Student: What are we starting from, and how does it sit? I have an antibody Fv and its target, a bacterial SnoaL-like domain-containing protein.

Target: MDESLARFVALYQQLNRDELHRLPEVYANEVVFTDPAHRIEGLAALTDYFAALYQRLAYCRFVITSQLQQGRQAWLGWTMTFSHPRLRGGAPVAVEGATRLEFDETGKVCLHRDYFDMGAMLYEQLPLLGSVVRTIKGRLGA

Starting design: VH: EVTLKESGPALVKPTQTLTLTCTFSGFSGDLDYVIVGWIRQPPGKALEWLANIYFLDRKYYNPSLKNRLTISKDTSKNQVVLTMTNMDPVDTATYYCARIGDNAFGVWGQGTMVTVSS VL: DIQMTQSPSSLSASVGDRVTITCLASEDINRVLAWYQQKPGKAPKLLIYAASKLESGVPSRFSGSGSGTDYTLTISSLQPEDFATYYCQQGYYLTYTFGGGTKVEIK

Predicted structure:
């Protein structure tokens, strides 16, 4: 199982629009992928989702900053850096997050759930809305 | 060595419900993670996929038959059960269960012939 | 629904011949494809998975190749025990599909 996580981490950090053919190497056919805004069932649908995501972004890179595995379950901490031509003039945006993974009997990911700050990713990057969200987060952290 | 065996009636009348059981033997792992599919083959014809059941009770069916099929897993008995309603003579076939790994069927049962006739 | 078209539907060959069977998917299946051998009265046997990976215990004369929609099973030197029907199967989508089969007969 340790090799399963290592294989996933290596691929995920290299993932881009040209590497989507490698998803079957680490994801099970019946994978369920969840993030704060989406639920995707199945490898084919997940591949389409990533293809659409990378089509919209000029740049996207994950750096895995921590990892923990127990049995078939794993947790990853990461930083995602991305850019979009209509956000901050294309300047890079960094968002921190976590991922819960569950591996099947063959060492492929059958459950993938992302946890990240939607405000940092979307709302804070919009001109007017971002100011409001940052102000609210500042008050909650005080 | 893991083996699978299908069991059920050899003869079914039209409109009846077919229930087939796939029993595992020689398995020592966690049965909750065992992934199983059902496949049928009419005499002299091609293989036709019916249904898969994955861990976390996730299930997927052949779209042309999904209203007639139910698949379930009873890990306390080392069994997977397939139910097919409203049987018709065109459903006469050998029915196989098989273990899934790497999106393929690596271990097959011997198959059980089911004849649907009056 | 993904259709898998196998060709030829049958072929005749002699021992020692190189045999090639093709499988065409109606959509890209990203190399998630398996090949099976079936002899009369027997259950199918897995030969190849992930388009090109040989199942344990399968002779090295069997090989698989392809990507996208086009896939090939090759038997480099046909043996007497290889006369059988061969099936491809895609497992990329949640609903699996088999090809129609290719019967390999002795000439």
């Amino acid at each position: 199982m340790d090799e399963s996580l290592a294989r996933f981490v290596a691929l995920y950090q290299q993932l881009n629009r040209d590497e989507l053919h490698r998803l079957p190497e680490v994801y099970a056919n019946e994978v369920v992928f969840t993030d704060p805004a989406h639920r995707i069932e199945g490898l084919a649908a997940l591949t389409d989702y990533f293809a659409a995501l990378y089509q919209r972004l000029a740049y996207c890179r994950f750096v895995i900053t921590s990892q923990l595995q127990q049995g078939r379950q794993a947790w990853l901490g990461w930083t995602m850096t991305f850019s979009h031509p209509r956000l901050r003039g294309g300047a890079p945006v960094a968002v921190e997050g976590a991922t819960r993974l569950e591996f099947d009997e063959t060492g492929k990911v059958c459950l993938h759930r992302d946890y990240f700050d939607m405000g940092a990713m979307l709302y804070e990057q919009l001109p007017l809305l971002g100011s409001v969200v940052r102000t609210i987060k500042g008050r909650l952290g005080a | 060595e893991v083996t699978l065996k299908e069991s059920g009636p050899a003869l079914v009348k039209p409109t009846q419900t077919l229930t087939l059981t796939c029993t595992f033997s020689g398995f020592s792992g966690d049965l909750d993670y065992v992934i199983v599919g059902w496949i049928r083959q009419p005499p002299g014809k091609a293989l036709e996929w019916l249904a898969n059941i994955y861990f976390l009770d996730r299930k997927y069916y052949n779209p042309s038959l999904k209203n007639r099929l139910t698949i379930s897993k009873d890990t306390s008995k080392n069994q997977v059960v397939l139910t097919m309603t409203n049987m018709d003579p065109v459903d006469t076939a050998t029915y196989y269960c098989a273990r899934i790994g790497d999106n393929a069927f690596g271990v097959w049962g011997q198959g059980t012939m089911v004849t649907v006739s009056s | 629904d993904i259709q898998m078209t196998q060709s030829p539907s049958s072929l005749s060959a002699s021992v020692g011949d190189r045999v090639t069977i093709t499988c065409l998917a109606s959509e890209d299946i990203n190399r998630v494809l398996a090949w099976y051998q079936q002899k009369p009265g027997k259950a199918p046997k897995l030969l190849i998975y992930a388009a090109s990976k040989l199942e344990s215990g399968v002779p090295s004369r069997f090989s698989g190749s392809g990507s996208g929609t086009d896939y090939t099973l090759t038997i480099s030197s046909l043996q007497p025990e290889d006369f059988a029907t061969y099936y491809c199967q895609q497992g990329y989508y949640l609903t699996y599909t088999f090809g129609g089969g290719t019967k390999v007969e002795i000439k």

Tutor: Every structure and effect on binding here is computed by prediction, not measured. Numbering is sequential along each chain, and antibody residues are marked heavy or light.

The backbones of light G91, Y92 and Y93 in CDR-L3 hydrogen-bond to target N29, which heavy N103 also holds. CDR-L1 rests on target H21 and P24 in a helix, and CDR-H2 covers target E30, V32 and C110. Heavy R99 and D102 form salt bridges with target E105 and K108, respectively.

Student: The first trial is heavy D102H, at that CDR-H3 bridge to target K108. Is it a help, a hindrance or neither?

Tutor: A predicted hindrance. The variant has no reliable pose, so its contacts are unknown. Histidine lacks the negative charge that pairs with lysine, which may contribute.

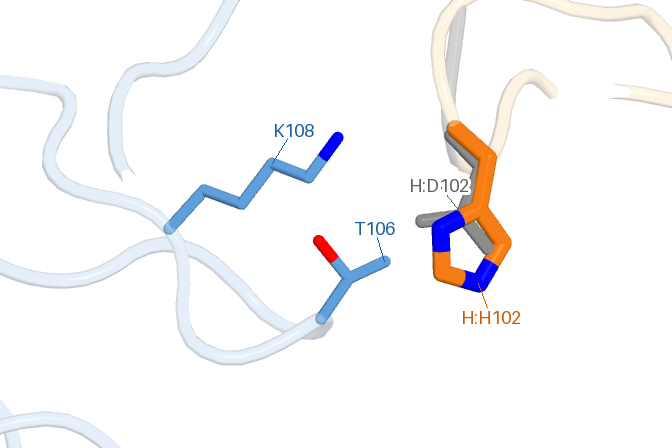
Heavy D102H is overlaid on the earlier pose, with the old side chain gray, the new one orange, and target T106 and K108 blue. Only one of the repeated predictions is pictured each time, with dashes for its possible hydrogen bonds; the description keeps to bonds found in a majority of the models.

Student: Heavy Y33 in CDR-H1 leans against target R72. Is heavy Y33W an improvement or a regression?

Tutor: A regression in modelled binding. Its placement is uncertain, though the larger ring may not fit where tyrosine does.

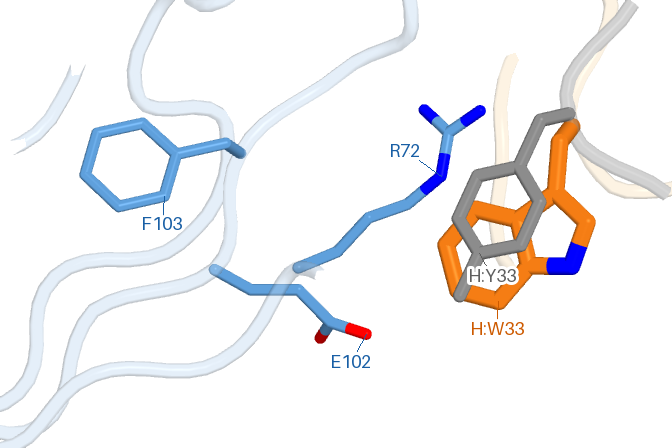
Heavy Y33W is overlaid on the earlier pose beside target R72, E102 and F103.

Student: In CDR-H2, heavy Y54 lies against target E30, while heavy L56 grazes target E102 and L111. Does heavy Y54R with L56G lose affinity?

Tutor: Yes, predicted affinity is lost. No dependable pose emerges. Removing the ring or loosening the loop with glycine could be responsible, but this trial cannot separate them.

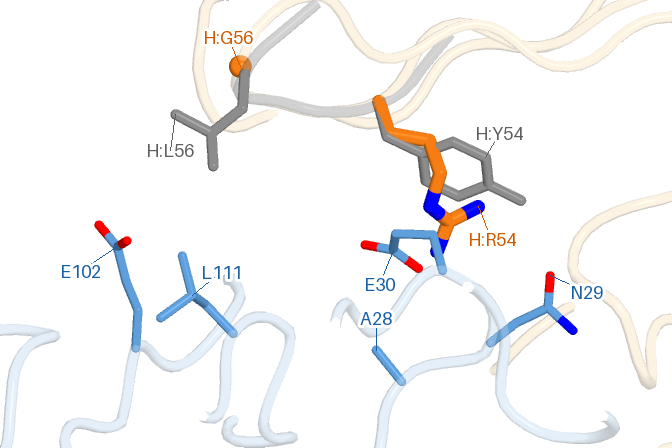
Heavy Y54R and L56G are overlaid on the earlier pose near target E30, E102 and L111.

Student: Heavy R58 hydrogen-bonds to the backbone of target E30 and touches target V32. Light L94 nestles against target N29, E30, E41 and G42. Which way do heavy R58S and light L94G together push binding?

Tutor: Downward, in the prediction. The new contacts are unresolved. Both side chains shrink, so lost packing at either site is plausible.

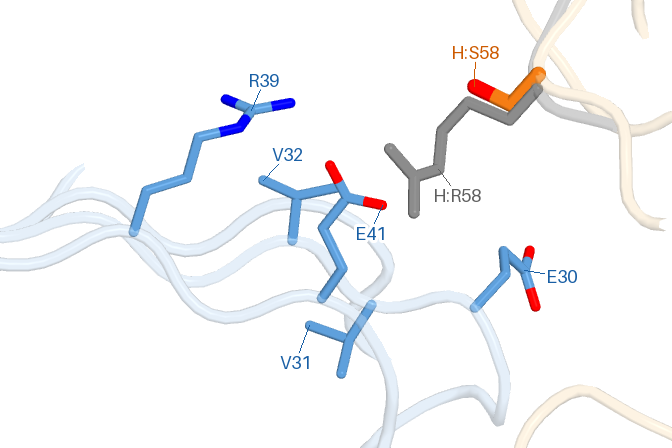
Heavy R58S is overlaid on the earlier pose near target E30, V32 and E41.

Student: Heavy G101 in CDR-H3 just brushes target T106. Does heavy G101L disrupt association?

Tutor: Yes, association is expected to suffer. Without a trustworthy pose, I can only suggest that the loop needs glycine's small size or flexibility.

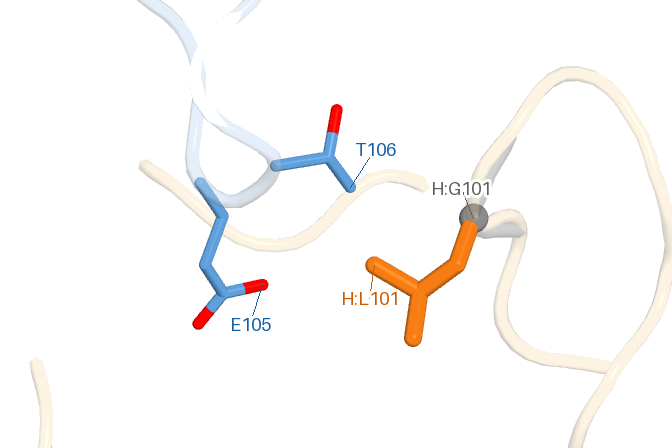
Heavy G101L is overlaid on the earlier pose beside target E105 and T106.

Student: Besides its backbone bond to target N29, light Y92 contacts target L43 and A44 and hydrogen-bonds to target T47. Assess whether light Y92L damages binding.

Tutor: It does; predicted binding suffers, and the starting design remains the current lead. The variant cannot be placed with confidence, but leucine lacks the ring and hydroxyl that seem to suit this helix.

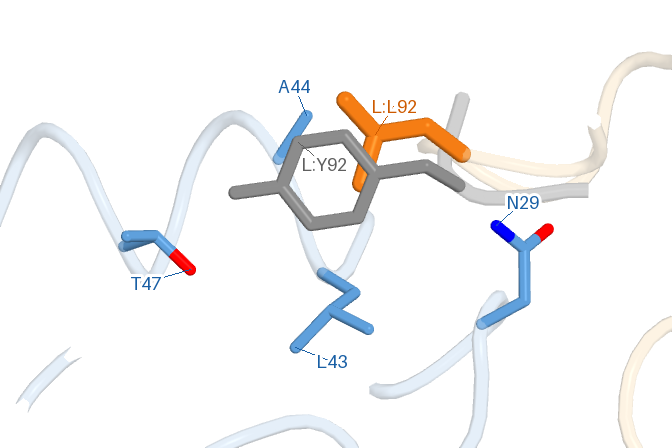
Light Y92L is overlaid on the earlier pose near target N29, L43, A44 and T47.

Student: Heavy I35 skims target E30, and light N30 sits on target H21 and P24. What is your verdict on heavy I35T with light N30L?

Tutor: A predicted help, so both mutations enter the current lead. Heavy T35 makes no lasting target contact, while light L30 still sits on target H21 and P24. Leucine may suit those rings better than polar asparagine does, although neither mutation is tested alone.

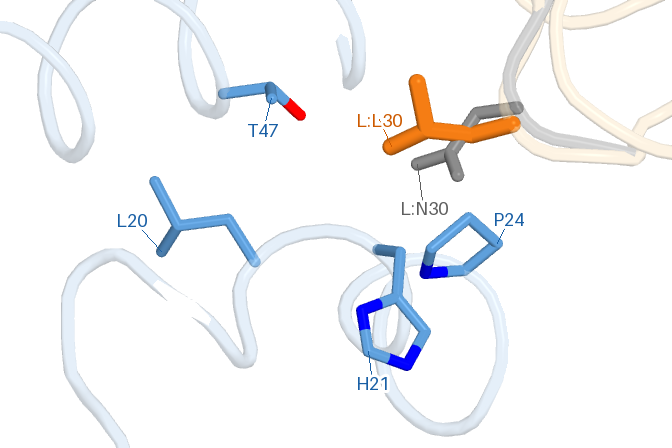
Light N30L is shown with target L20, H21, P24 and T47.

Student: Heavy R58 still holds target E30 and V32, and light L94 meets target N29, E30 and G42. Is heavy R58I with light L94Q an improvement or a regression over the current lead?

Tutor: A large regression in computed binding. No pose is convincing. Isoleucine cannot make a side-chain hydrogen bond, and glutamine puts a polar group at a packing site; either could matter.

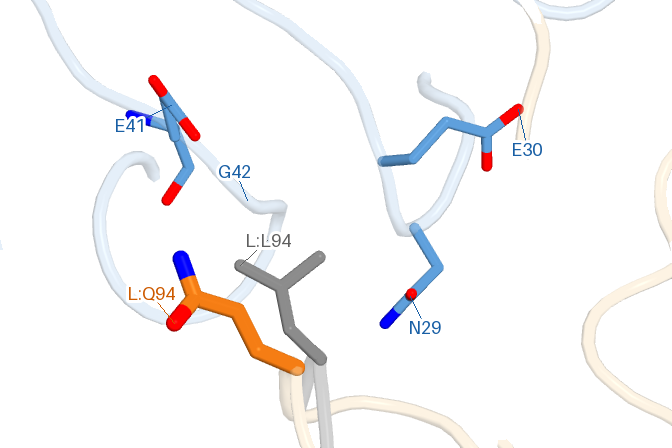
Light L94Q is overlaid on the earlier pose among target N29, E30, E41 and G42.

Student: Heavy Y60 hydrogen-bonds to target E41, and light L30 covers target H21 and P24. Does heavy Y60R with light L30R lose affinity?

Tutor: Yes, modelled affinity drops. Heavy R60 and R58 both form salt bridges with target E41, but light R30 shifts to target T47, and heavy D102 loses its bridge to target K108. The losses may outweigh the new charge pairs.

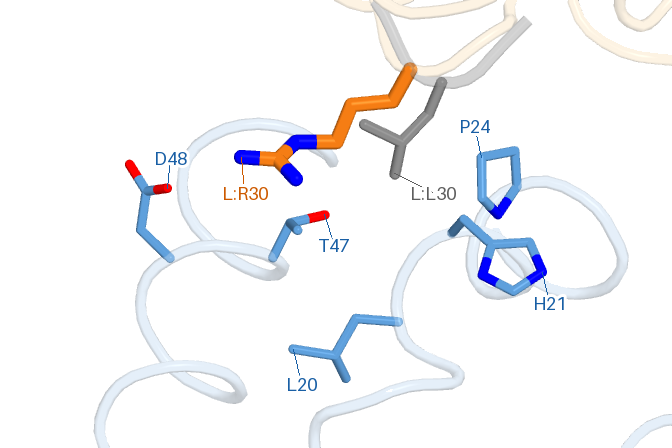
Light L30R is shown with target H21, P24, T47 and D48.

Student: Heavy F55 in CDR-H2 rests on target C110. In which direction does heavy F55R push binding?

Tutor: Upward, by prediction, and it joins the current lead. Heavy R55 forms a salt bridge with target E102. Pairing with that acidic strand residue apparently offers more than the ring's packing does.

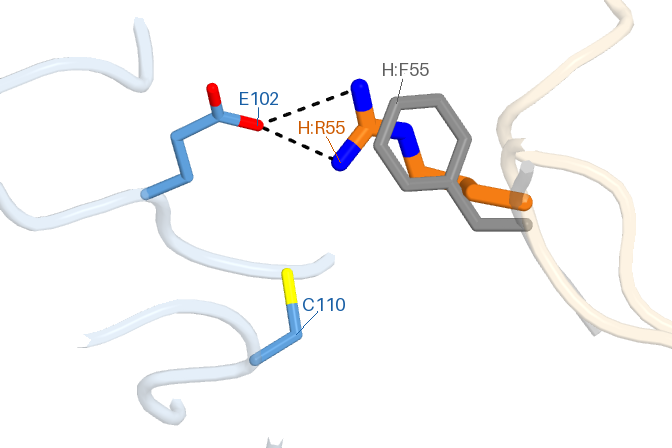
Heavy F55R is shown with target E102 and C110.

Student: Light L94 lies against target N29, E30 and G42. Does light L94A disrupt association?

Tutor: Yes, predicted association is severely disrupted. Alanine only grazes target N29. Two hydrogen bonds also disappear, from heavy Y60 to target E41 and from the light Y92 backbone to target N29. Leucine's bulk probably helps seat its neighbours.

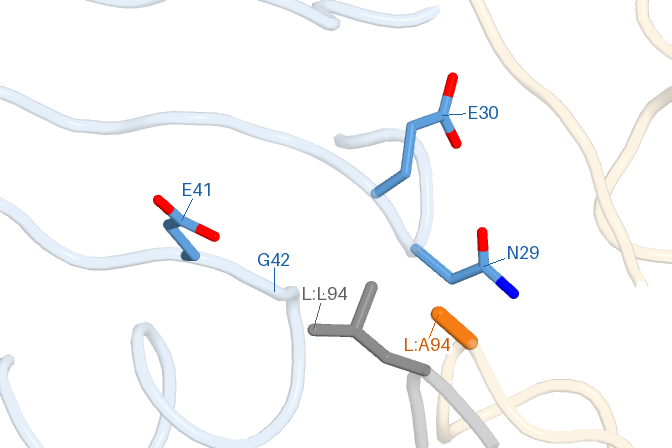
Light L94A is shown with target N29, E30, E41 and G42.

Student: Take that same leucine and its contacts. Does light L94T damage binding?

Tutor: It does; computed binding suffers. Threonine keeps the packing with target N29 but loses target E30 and G42, probably because it is shorter and more polar.

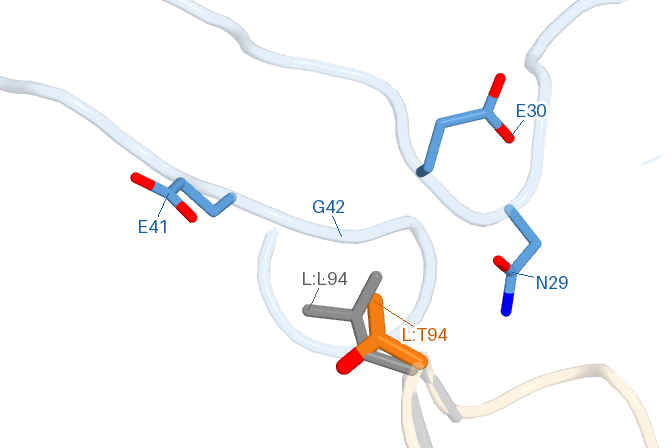
Light L94T is shown with target N29, E30, E41 and G42.

Student: What about heavy Y54R alone, replacing the ring against target E30: help, hindrance or neither?

Tutor: A major hindrance, as modelled. Arginine still touches target E30 and hydrogen-bonds to the backbones of target E30 and C110. Heavy N52, heavy Y60 and light Y96 also gain contacts with target E30. These gains do not explain the result.

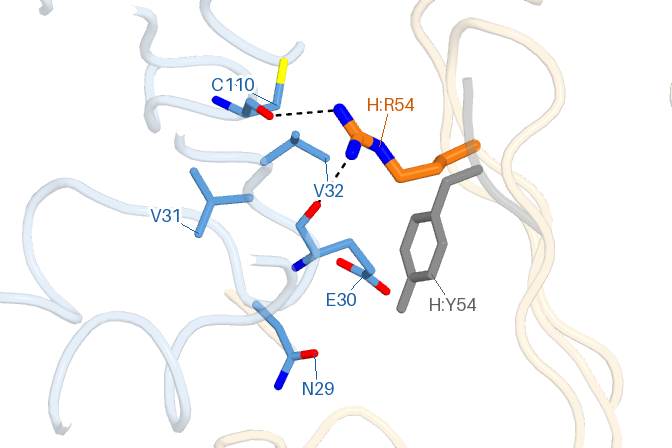
Heavy Y54R is shown with target N29, E30, V32 and C110.

Student: Light E55 in CDR-L2 has no persistent target contact, and light Y96 in CDR-L3 scarcely reaches target N29. Is light E55Q with Y96W an improvement or a regression?

Tutor: A predicted improvement, and both are carried forward. Light W96 and heavy Y54 now hydrogen-bond to target N29, while light Q55 remains unengaged. Light L94 stops packing against target N29, and heavy D102 loses its bridge to target K108, so that bridge appears dispensable here. The new hydrogen bonds are a plausible reason, but removing the charge at light 55 may contribute.

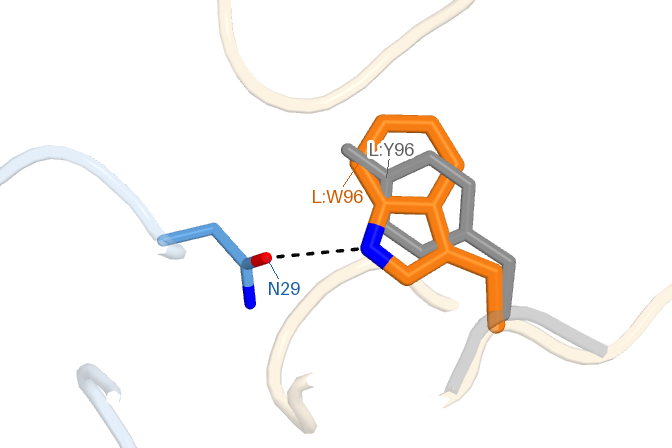
Light Y96W is shown with target N29.

Student: Heavy Y60 hydrogen-bonds to target E41 here too. Does heavy Y60R alone lose affinity?

Tutor: No, predicted affinity is about the same, and the current lead keeps tyrosine. Arginine forms a salt bridge with target E41 while light L94 loses its packing there, perhaps an even trade. This points toward light L30R as the problem in the earlier pairing, though the background differs.

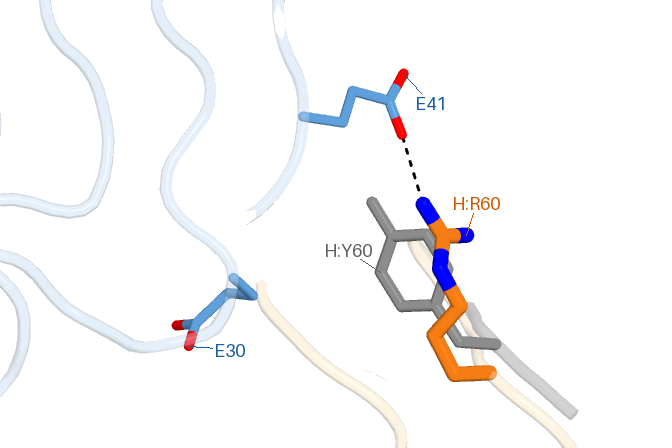
Heavy Y60R is shown with target E30 and E41.

Student: Which design comes out best overall?

Tutor: The one carrying heavy I35T and F55R with light N30L, E55Q and Y96W. Its predicted binding is far better than the start's, with moderate confidence in the interface.

Final design: VH: EVTLKESGPALVKPTQTLTLTCTFSGFSGDLDYVTVGWIRQPPGKALEWLANIYRLDRKYYNPSLKNRLTISKDTSKNQVVLTMTNMDPVDTATYYCARIGDNAFGVWGQGTMVTVSS VL: DIQMTQSPSSLSASVGDRVTITCLASEDILRVLAWYQQKPGKAPKLLIYAASKLQSGVPSRFSGSGSGTDYTLTISSLQPEDFATYYCQQGYYLTWTFGGGTKVEIK

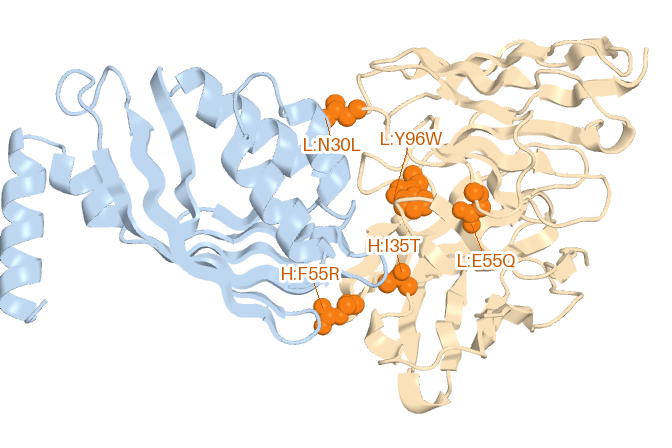
The final complex shows the target in pale blue, the binder in pale orange, and side chains that differ from the start as orange spheres.

Student: So what does this target want from a binder?

Tutor: The predictions favor surrounding target N29 with hydrogen bonds from the CDR-L3 backbone, light W96, and heavy Y54 and N103. They favor leucine at light 94 against target E30 and G42, tyrosine at light 92 along the helix bearing target T47, and arginine at heavy 55 opposite target E102. Leucine at light 30 seems to suit target H21 and P24, though, like light W96, it arrives with another mutation. Heavy 60 can meet target E41 with tyrosine or arginine.

They disfavor shrinking light L94, putting arginine at heavy 54, enlarging heavy Y33 or G101, and putting histidine at heavy 102. Replacing heavy R58, or using glutamine at light 94 or arginine at light 30, also looks risky, on paired evidence only. Extra hydrogen bonds and salt bridges do not by themselves guarantee better predicted binding.